# Nanobody variants against a bacterial 4a-hydroxytetrahydrobiopterin dehydratase

The starting design is a 119-residue nanobody: QLQLVESGGGLVQAGGSLRLSCTASGRSANMGWFRQGPGKEREFVALIVVDNDEAYYADSVKGRFTISRDNAKNTLYLQMNSLKSEDTAVYYCAASRSYAVMVDSFKYWGKGTRVTVSS

Its target is 4a-hydroxytetrahydrobiopterin dehydratase from Bacteroidota: MERILQKQWEEKDKKLYKAVIFKDFQEAFLFMIRVAFLAEKNNHHPKWTNEWNKVEIWLYTHDAGDVVTEKDRNLAKEIDKLLEVEIR

In silico complex, binder last:
Amino acid sequence: MERILQKQWEEKDKKLYKAVIFKDFQEAFLFMIRVAFLAEKNNHHPKWTNEWNKVEIWLYTHDAGDVVTEKDRNLAKEIDKLLEVEIR
Amino acid sequence: QLQLVESGGGLVQAGGSLRLSCTASGRSANMGWFRQGPGKEREFVALIVVDNDEAYYADSVKGRFTISRDNAKNTLYLQMNSLKSEDTAVYYCAASRSYAVMVDSFKYWGKGTRVTVSS
């Protein structure tokens, strides 16, 4: 089974990691815009990449020595809430 | 509510083929097939993105199974070829209304159709 299709965050290399696939670039980019607003609200920002319909996200805390902290876990929960929004 | 009704299960000899169908009563973003073999957890088989028909497969079925849709009939298909005894399972049609393409987002489930592959 392809890992990219899974919802759960993976803790690896002292970072929380998730990859998400969308139907096209537009949906992927809209998701990124929504995450950007969450990041500003929480004053905590991800490292991430986008390639076409794929978004990869790494969460860790620079000020704590590049490890996972509660700031990362809280942002991950907020991101998961965005992913639970359903089509009408 | 979104309702999903599977059909097409049955007995088939190893090496044979079978086509499953699933009619949906409403709109979804993704549709898929999952299966549960005897004594095993339910596992992902294949999914299709409704808007563009892009398909994704579990490694164990790649090259043997093909997922497809008929949009006019709102019907999902699974063509199963080169069947093996390990494909024996109850096959479930499932749907997701999530914008993300993720197997964990499937929340709407059919009752399942039994497929038995004999040696």
């Amino acid at each position: 089974m392809e890992r990219i299709l899974q919802k759960q965050w993976e803790e690896k290399d002292k970072k929380l990691y998730k990859a998400v696939i969308f139907k096209d670039f537009q949906e992927a980019f809209l998701f990124m815009i929504r995450v950007a607003f969450l990041a500003e609200k929480n004053n905590h920002h991800p490292k991430w990449t986008n390639e076409w319909n794929k978004v990869e996200i790494w969460l860790y805390t620079h000020d704590a020595g590049d490890v996972v902290t509660e700031k990362d876990r809280n942002l991950a929960k907020e991101i998961d809430k965005l992913l639970e929004v359903e089509i009408r | 509510q979104l309702q999903l009704v599977e059909s097409g299960g049955g007995l088939v000899q190893a090496g044979g083929s079978l086509r499953l169908s699933c009619t949906a009563s409403g709109r979804s973003a993704n549709m898929g097939w999952f299966r549960q073999g005897p004594g095993k957890e339910r596992e992902f088989v294949a999914l299709i993105v409704v808007d563009n028909d892009e398909a994704y497969y579990a490694d164990s079925v790649k090259g043997r199974f093909t997922i497809s849709r008929d949009n006019a009939k709102n019907t999902l298909y699974l063509q199963m070829n080169s069947l093996k005894s390990e494909d024996t399972a109850v096959y479930y049609c499932a749907a997701s209304r999530s914008y993300a393409v993720m197997v964990d987002s499937f929340k709407y489930w059919g009752k399942g159709t039994r497929v038995t592959v004999s040696s």

All structures and binding outcomes here are computed, not measured. Residues are numbered sequentially along each chain, without an antibody numbering scheme.

The nanobody's CDR3 loop supplies much of the interface. Its R97, V101 and V103 form backbone-to-backbone hydrogen bonds with target I87, I21 and L5, respectively. In CDR1, R27 and A29 meet the target's C-terminal tail, while V49, D51 and N52 of CDR2 gather around target K23. The nanobody's F44 and Y56 rest against target L5.

Each round compares one substitution with the template, the best design so far.

## Round 1: Y99R

Y99R gives a poorer predicted binder and is set aside. The tyrosine lies against target E27 and tail residues V85, E86 and I87, whereas the arginine variant has no reliable pose. The broad ring may be hard to replace on this surface.

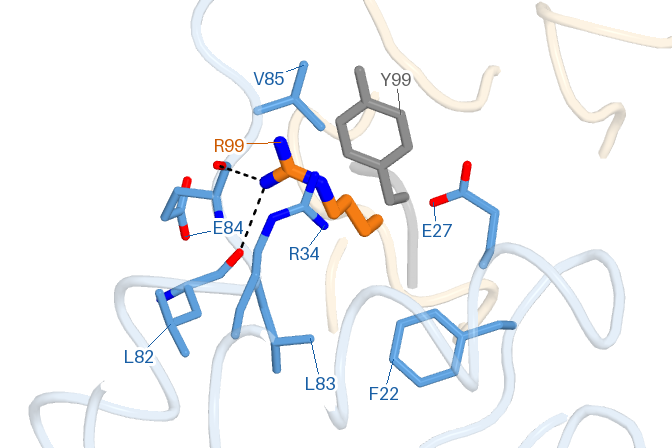
Y99R near target E27, R34 and V85, with the old side chain gray, the new one orange and target residues blue. Dashes in these pictures mark polar contacts in a single prediction; the text follows the consensus of the predictions, so the two can differ.

## Round 2: V101Y

With V101Y, predicted affinity falls sharply, so valine stays. It fits against target I21 and F22 while its backbone bonds to I21. The variant cannot be placed with confidence, but a ring may be too large where the backbones come so close.

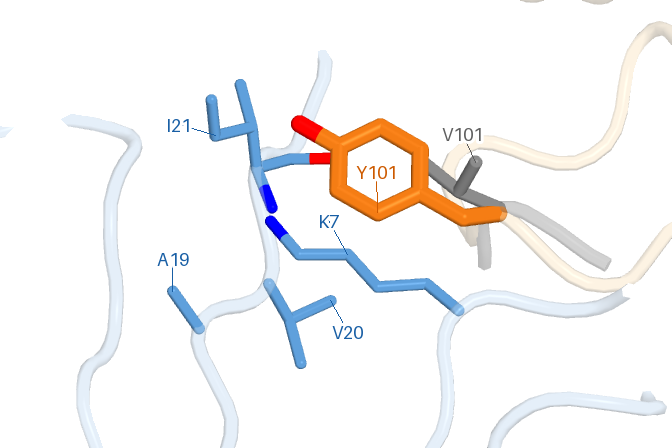
V101Y near target V20 and I21, with the old binder laid onto the new pose.

## Round 3: S98T

S98T is predicted to strengthen binding and enters the template. Serine hydrogen-bonds to the backbone of target L83; threonine instead sits against target E84, and nanobody R27 gains contact with target I87. The added methyl group may improve packing enough to outweigh the lost bond.

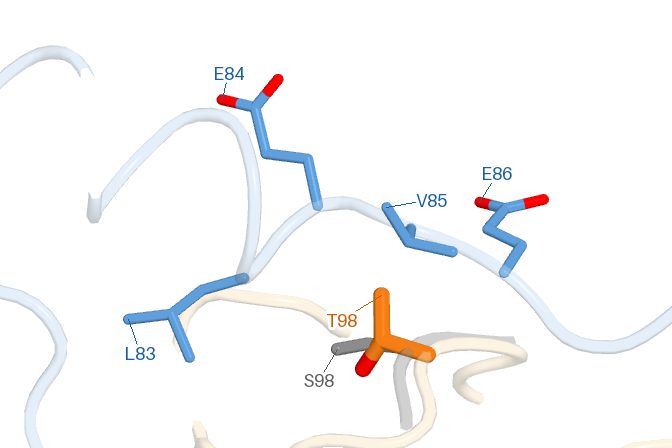
S98T beside target L83, E84, V85 and E86.

## Round 4: M102E

The calculation strongly disfavors M102E, and the template is unchanged. Methionine touches target K7 and L83, while the glutamate variant finds no dependable pose. Despite the nearby lysine, burying a carboxylate beside leucine is probably costly.

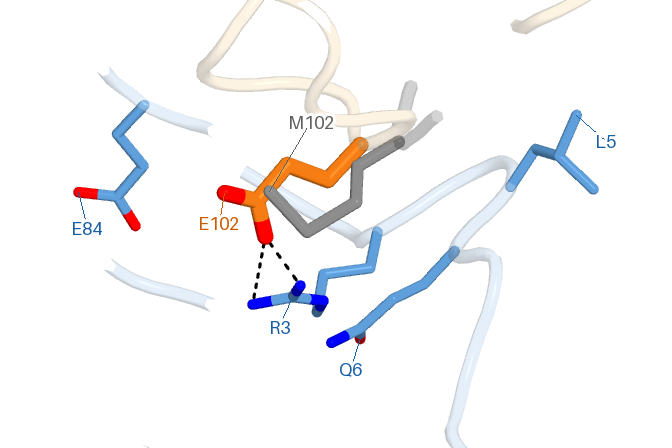
M102E near target R3, L5, Q6 and E84, with the old binder laid onto the new pose.

## Round 5: S105N

Predicted affinity rises with S105N, which is carried forward. Serine has no lasting target contact, but the longer asparagine reaches the backbone of target L83 with a hydrogen bond. Nanobody T98 and A100 also gain contact with target V85 and L83, respectively, suggesting a better seated loop.

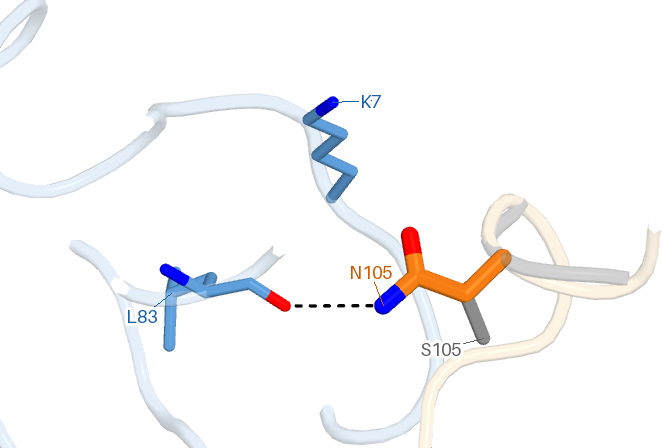
S105N beside target K7 and L83.

## Round 6: L47I

L47I makes a far poorer predicted binder, so leucine remains. This framework residue presses on target L5, which isoleucine only grazes, and a salt bridge from nanobody K107 to target E86 also disappears. Since the two side chains are isomers, shape is the likely cause: isoleucine branches closer to the backbone.

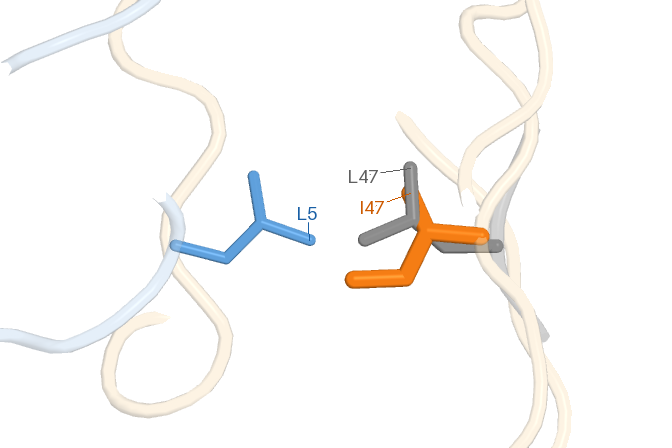
L47I beside target L5.

## Round 7: V103I

V103I leaves predicted affinity about level and is not adopted. Both residues contact target L5 and bond to its backbone, though isoleucine loses valine's contact with target M1. Preserving the L5 interactions may be what matters most here.

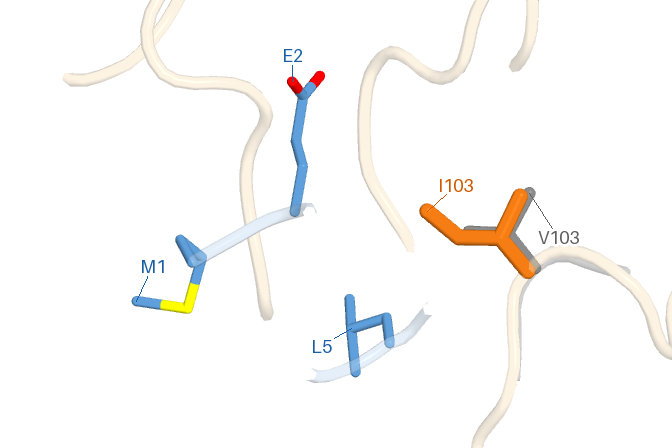
V103I beside target M1, E2 and L5.

## Round 8: A29F

A29F is predicted to weaken binding greatly and is dropped. Alanine's methyl group rests on target I87. No trustworthy pose emerges with phenylalanine, whose ring plausibly crowds the target's tail.

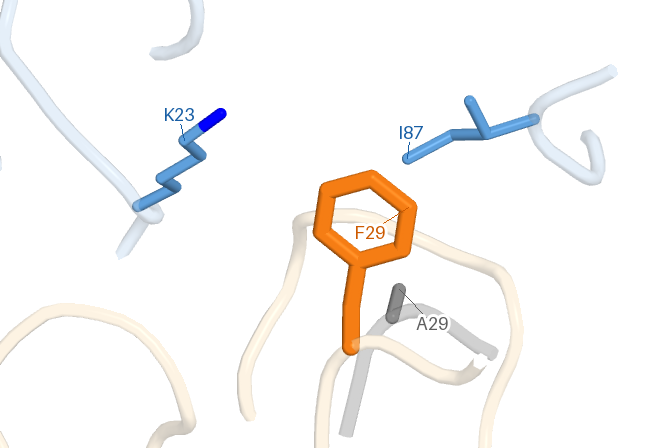
A29F near target K23 and I87.

## Round 9: K107Y

Predicted affinity falls steeply with K107Y, so the template keeps lysine. Its salt bridge with target E86 is one that a neutral tyrosine cannot make. The variant's placement is uncertain, leaving both lost charge and added bulk as possible causes.

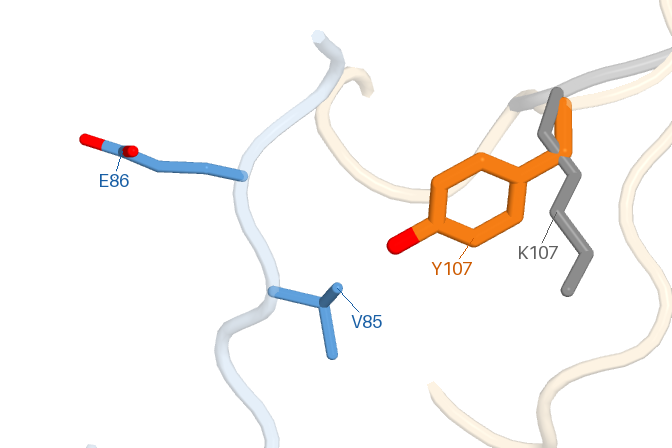
K107Y near target V85 and E86, with the old binder laid onto the new pose.

## Round 10: N105I

N105I is heavily disfavored by the calculation, and asparagine stays. Isoleucine leans on target K7, but its side chain cannot hydrogen-bond to target L83. Although nanobody Y108 gains a bond to target E86, nanobody A29, V49 and T98 lose contact with target I87, K23 and V85, respectively. The asparagine's bond may help align the wider interface.

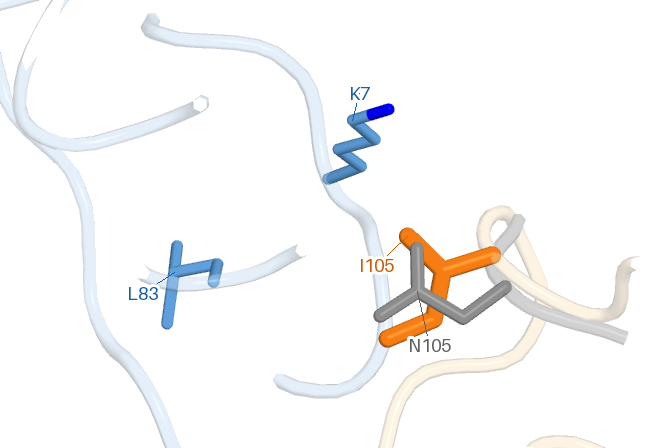
N105I beside target K7 and L83.

## Round 11: A29V

The A29V variant is a much poorer predicted binder and is set aside. Valine still touches target I87, but nanobody R27 loses its bond to target R88, and Y99 loses its backbone bond and packing with target V85. Nanobody T98 and Y108 pick up contacts with target E86. Even modest extra bulk appears to shift the tail, consistent with the phenylalanine result.

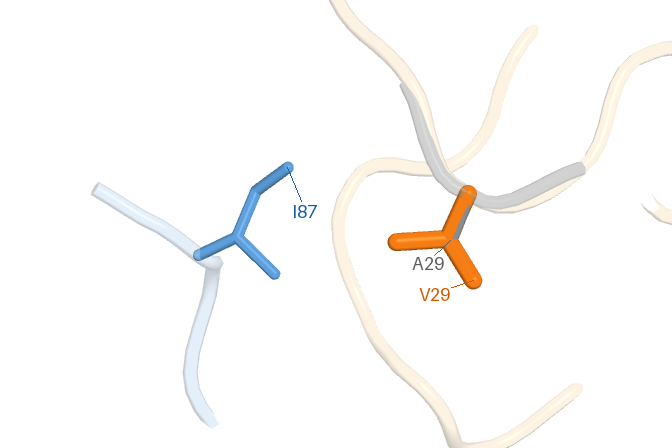
A29V beside target I87, with the old binder laid onto the new pose.

## Round 12: M102L

The calculation favors M102L, and it joins the template. Leucine keeps methionine's contacts with target K7, V20 and L83 and adds L5. Its branched, less flexible side chain probably fits this largely hydrophobic patch more snugly. The gain comes despite the loss of the salt bridge between nanobody K107 and target E86.

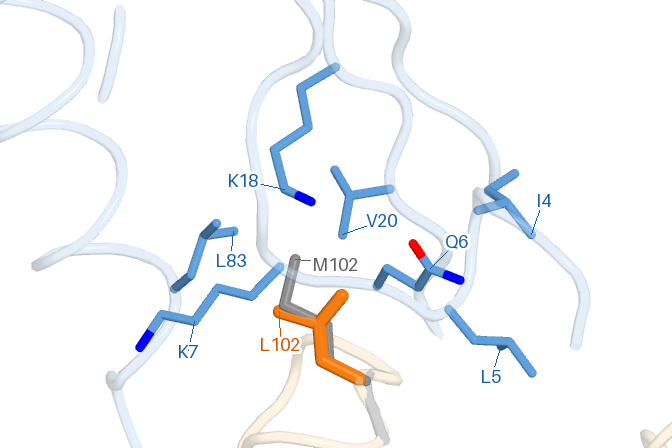
M102L among target L5, K7, V20 and L83.

## Round 13: V101M

V101M lowers predicted affinity by a wide margin, so valine is retained. Methionine keeps the same contacts with target I21 and F22, and nanobody T98, Y99 and Y108 gain others. However, nanobody F44 parts from target M1, and L47 and Y56 from target L5. As with tyrosine, size may be the problem, here tilting the framework away from the target.

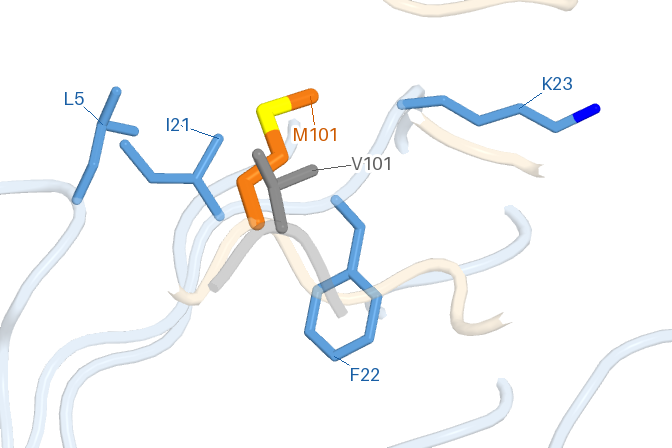
V101M beside target L5, I21, F22 and K23.

## Round 14: Y99R

On the current template, Y99R is predicted to weaken binding and is not kept. Arginine retains contact with target F22, E27 and I87 and forms a salt bridge with E27, but it also approaches the positive target R34. Tyrosine's contacts with target V85 and E86 vanish, including the backbone bond to V85, and nanobody A29 and T98 lose contacts with the tail. New interactions of T98 and Y108 with target E86 accompany the salt bridge, but together they apparently cannot offset the repulsion and lost packing.

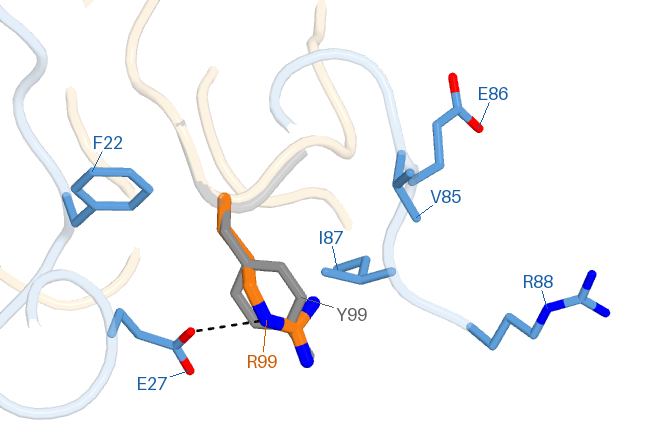
Y99R beside target F22, E27, V85, E86 and I87.

## Round 15: A100W

A100W is strongly disfavored by the calculation, and alanine remains. Its methyl group tucks against target F22 and L83. The tryptophan variant yields no reliable pose, probably because that space cannot hold an indole ring.

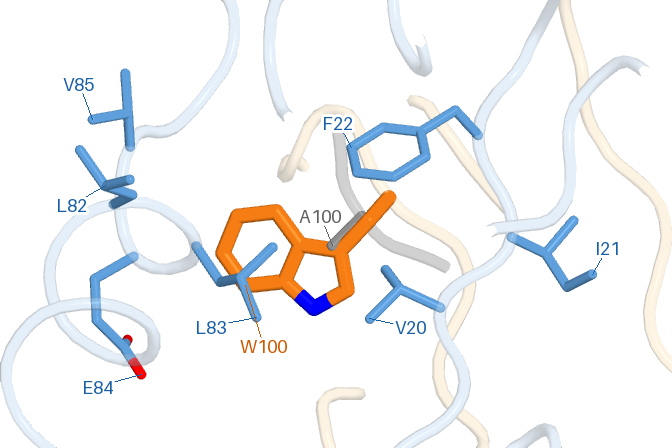
A100W near target V20, F22, L82 and L83.

## Round 16: D104E

Predicted binding is essentially unchanged by D104E, so the template keeps aspartate. Both acids touch target K7 and hydrogen-bond to its backbone. Glutamate and nanobody L102 also reach target Q6, and K107 regains its salt bridge with target E86, while nanobody V103 loses packing against target L5. These changes seem to balance out.

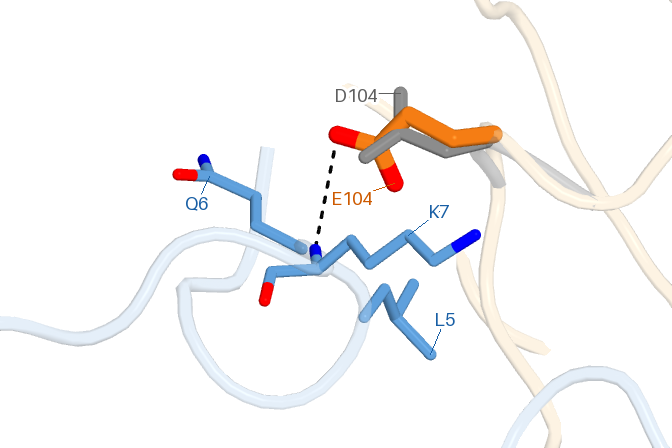
D104E beside target L5, Q6 and K7.

## Round 17: N105F

N105F yields a poorer predicted binder and is not carried forward. The ring contacts target K7, L83 and E84, and new interactions elsewhere include a hydrogen bond from nanobody E54 to target N53. Yet asparagine's bond to the L83 backbone is gone, as is nanobody T98's contact with target V85. As with isoleucine, nonpolar contact seems an inadequate replacement for that bond.

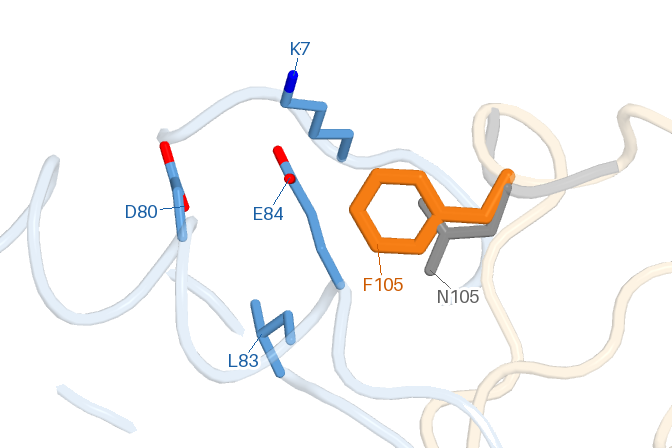
N105F beside target K7, D80, L83 and E84.

## The final design

The best design combines S98T, S105N and M102L and is a far better predicted binder than the start: QLQLVESGGGLVQAGGSLRLSCTASGRSANMGWFRQGPGKEREFVALIVVDNDEAYYADSVKGRFTISRDNAKNTLYLQMNSLKSEDTAVYYCAASRTYAVLVDNFKYWGKGTRVTVSS

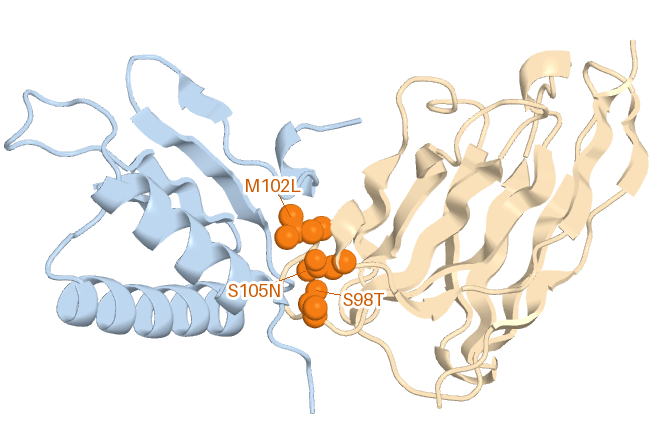
The final complex, with the target pale blue, the nanobody pale orange and side chains that differ from the start as orange spheres.

## What this target wants from a binder

The predictions favor a CDR3 that bonds to the target's backbone through positions 97, 99, 101 and 103, with closely fitted side chains in between. They prefer threonine at 98 and tyrosine at 99 along the target's tail, leucine at 102 against target L5, V20 and L83, and asparagine at 105 to reach the L83 backbone. Leucine at 47 suits target L5. Lysine at 107 suits the nearby acidic residues, pairing with target E84 in the final design. Conservative changes at 103 and 104 are tolerated without clear gain.

The calculations disfavor enlarging A29, A100 or V101, placing arginine at 99 or glutamate at 102, changing the branching at 47, and trading the polar groups at 105 or 107 for hydrophobic bulk. Several poorer variants gain contacts, so an added contact is worth judging by what it displaces along the target's tail and around L5.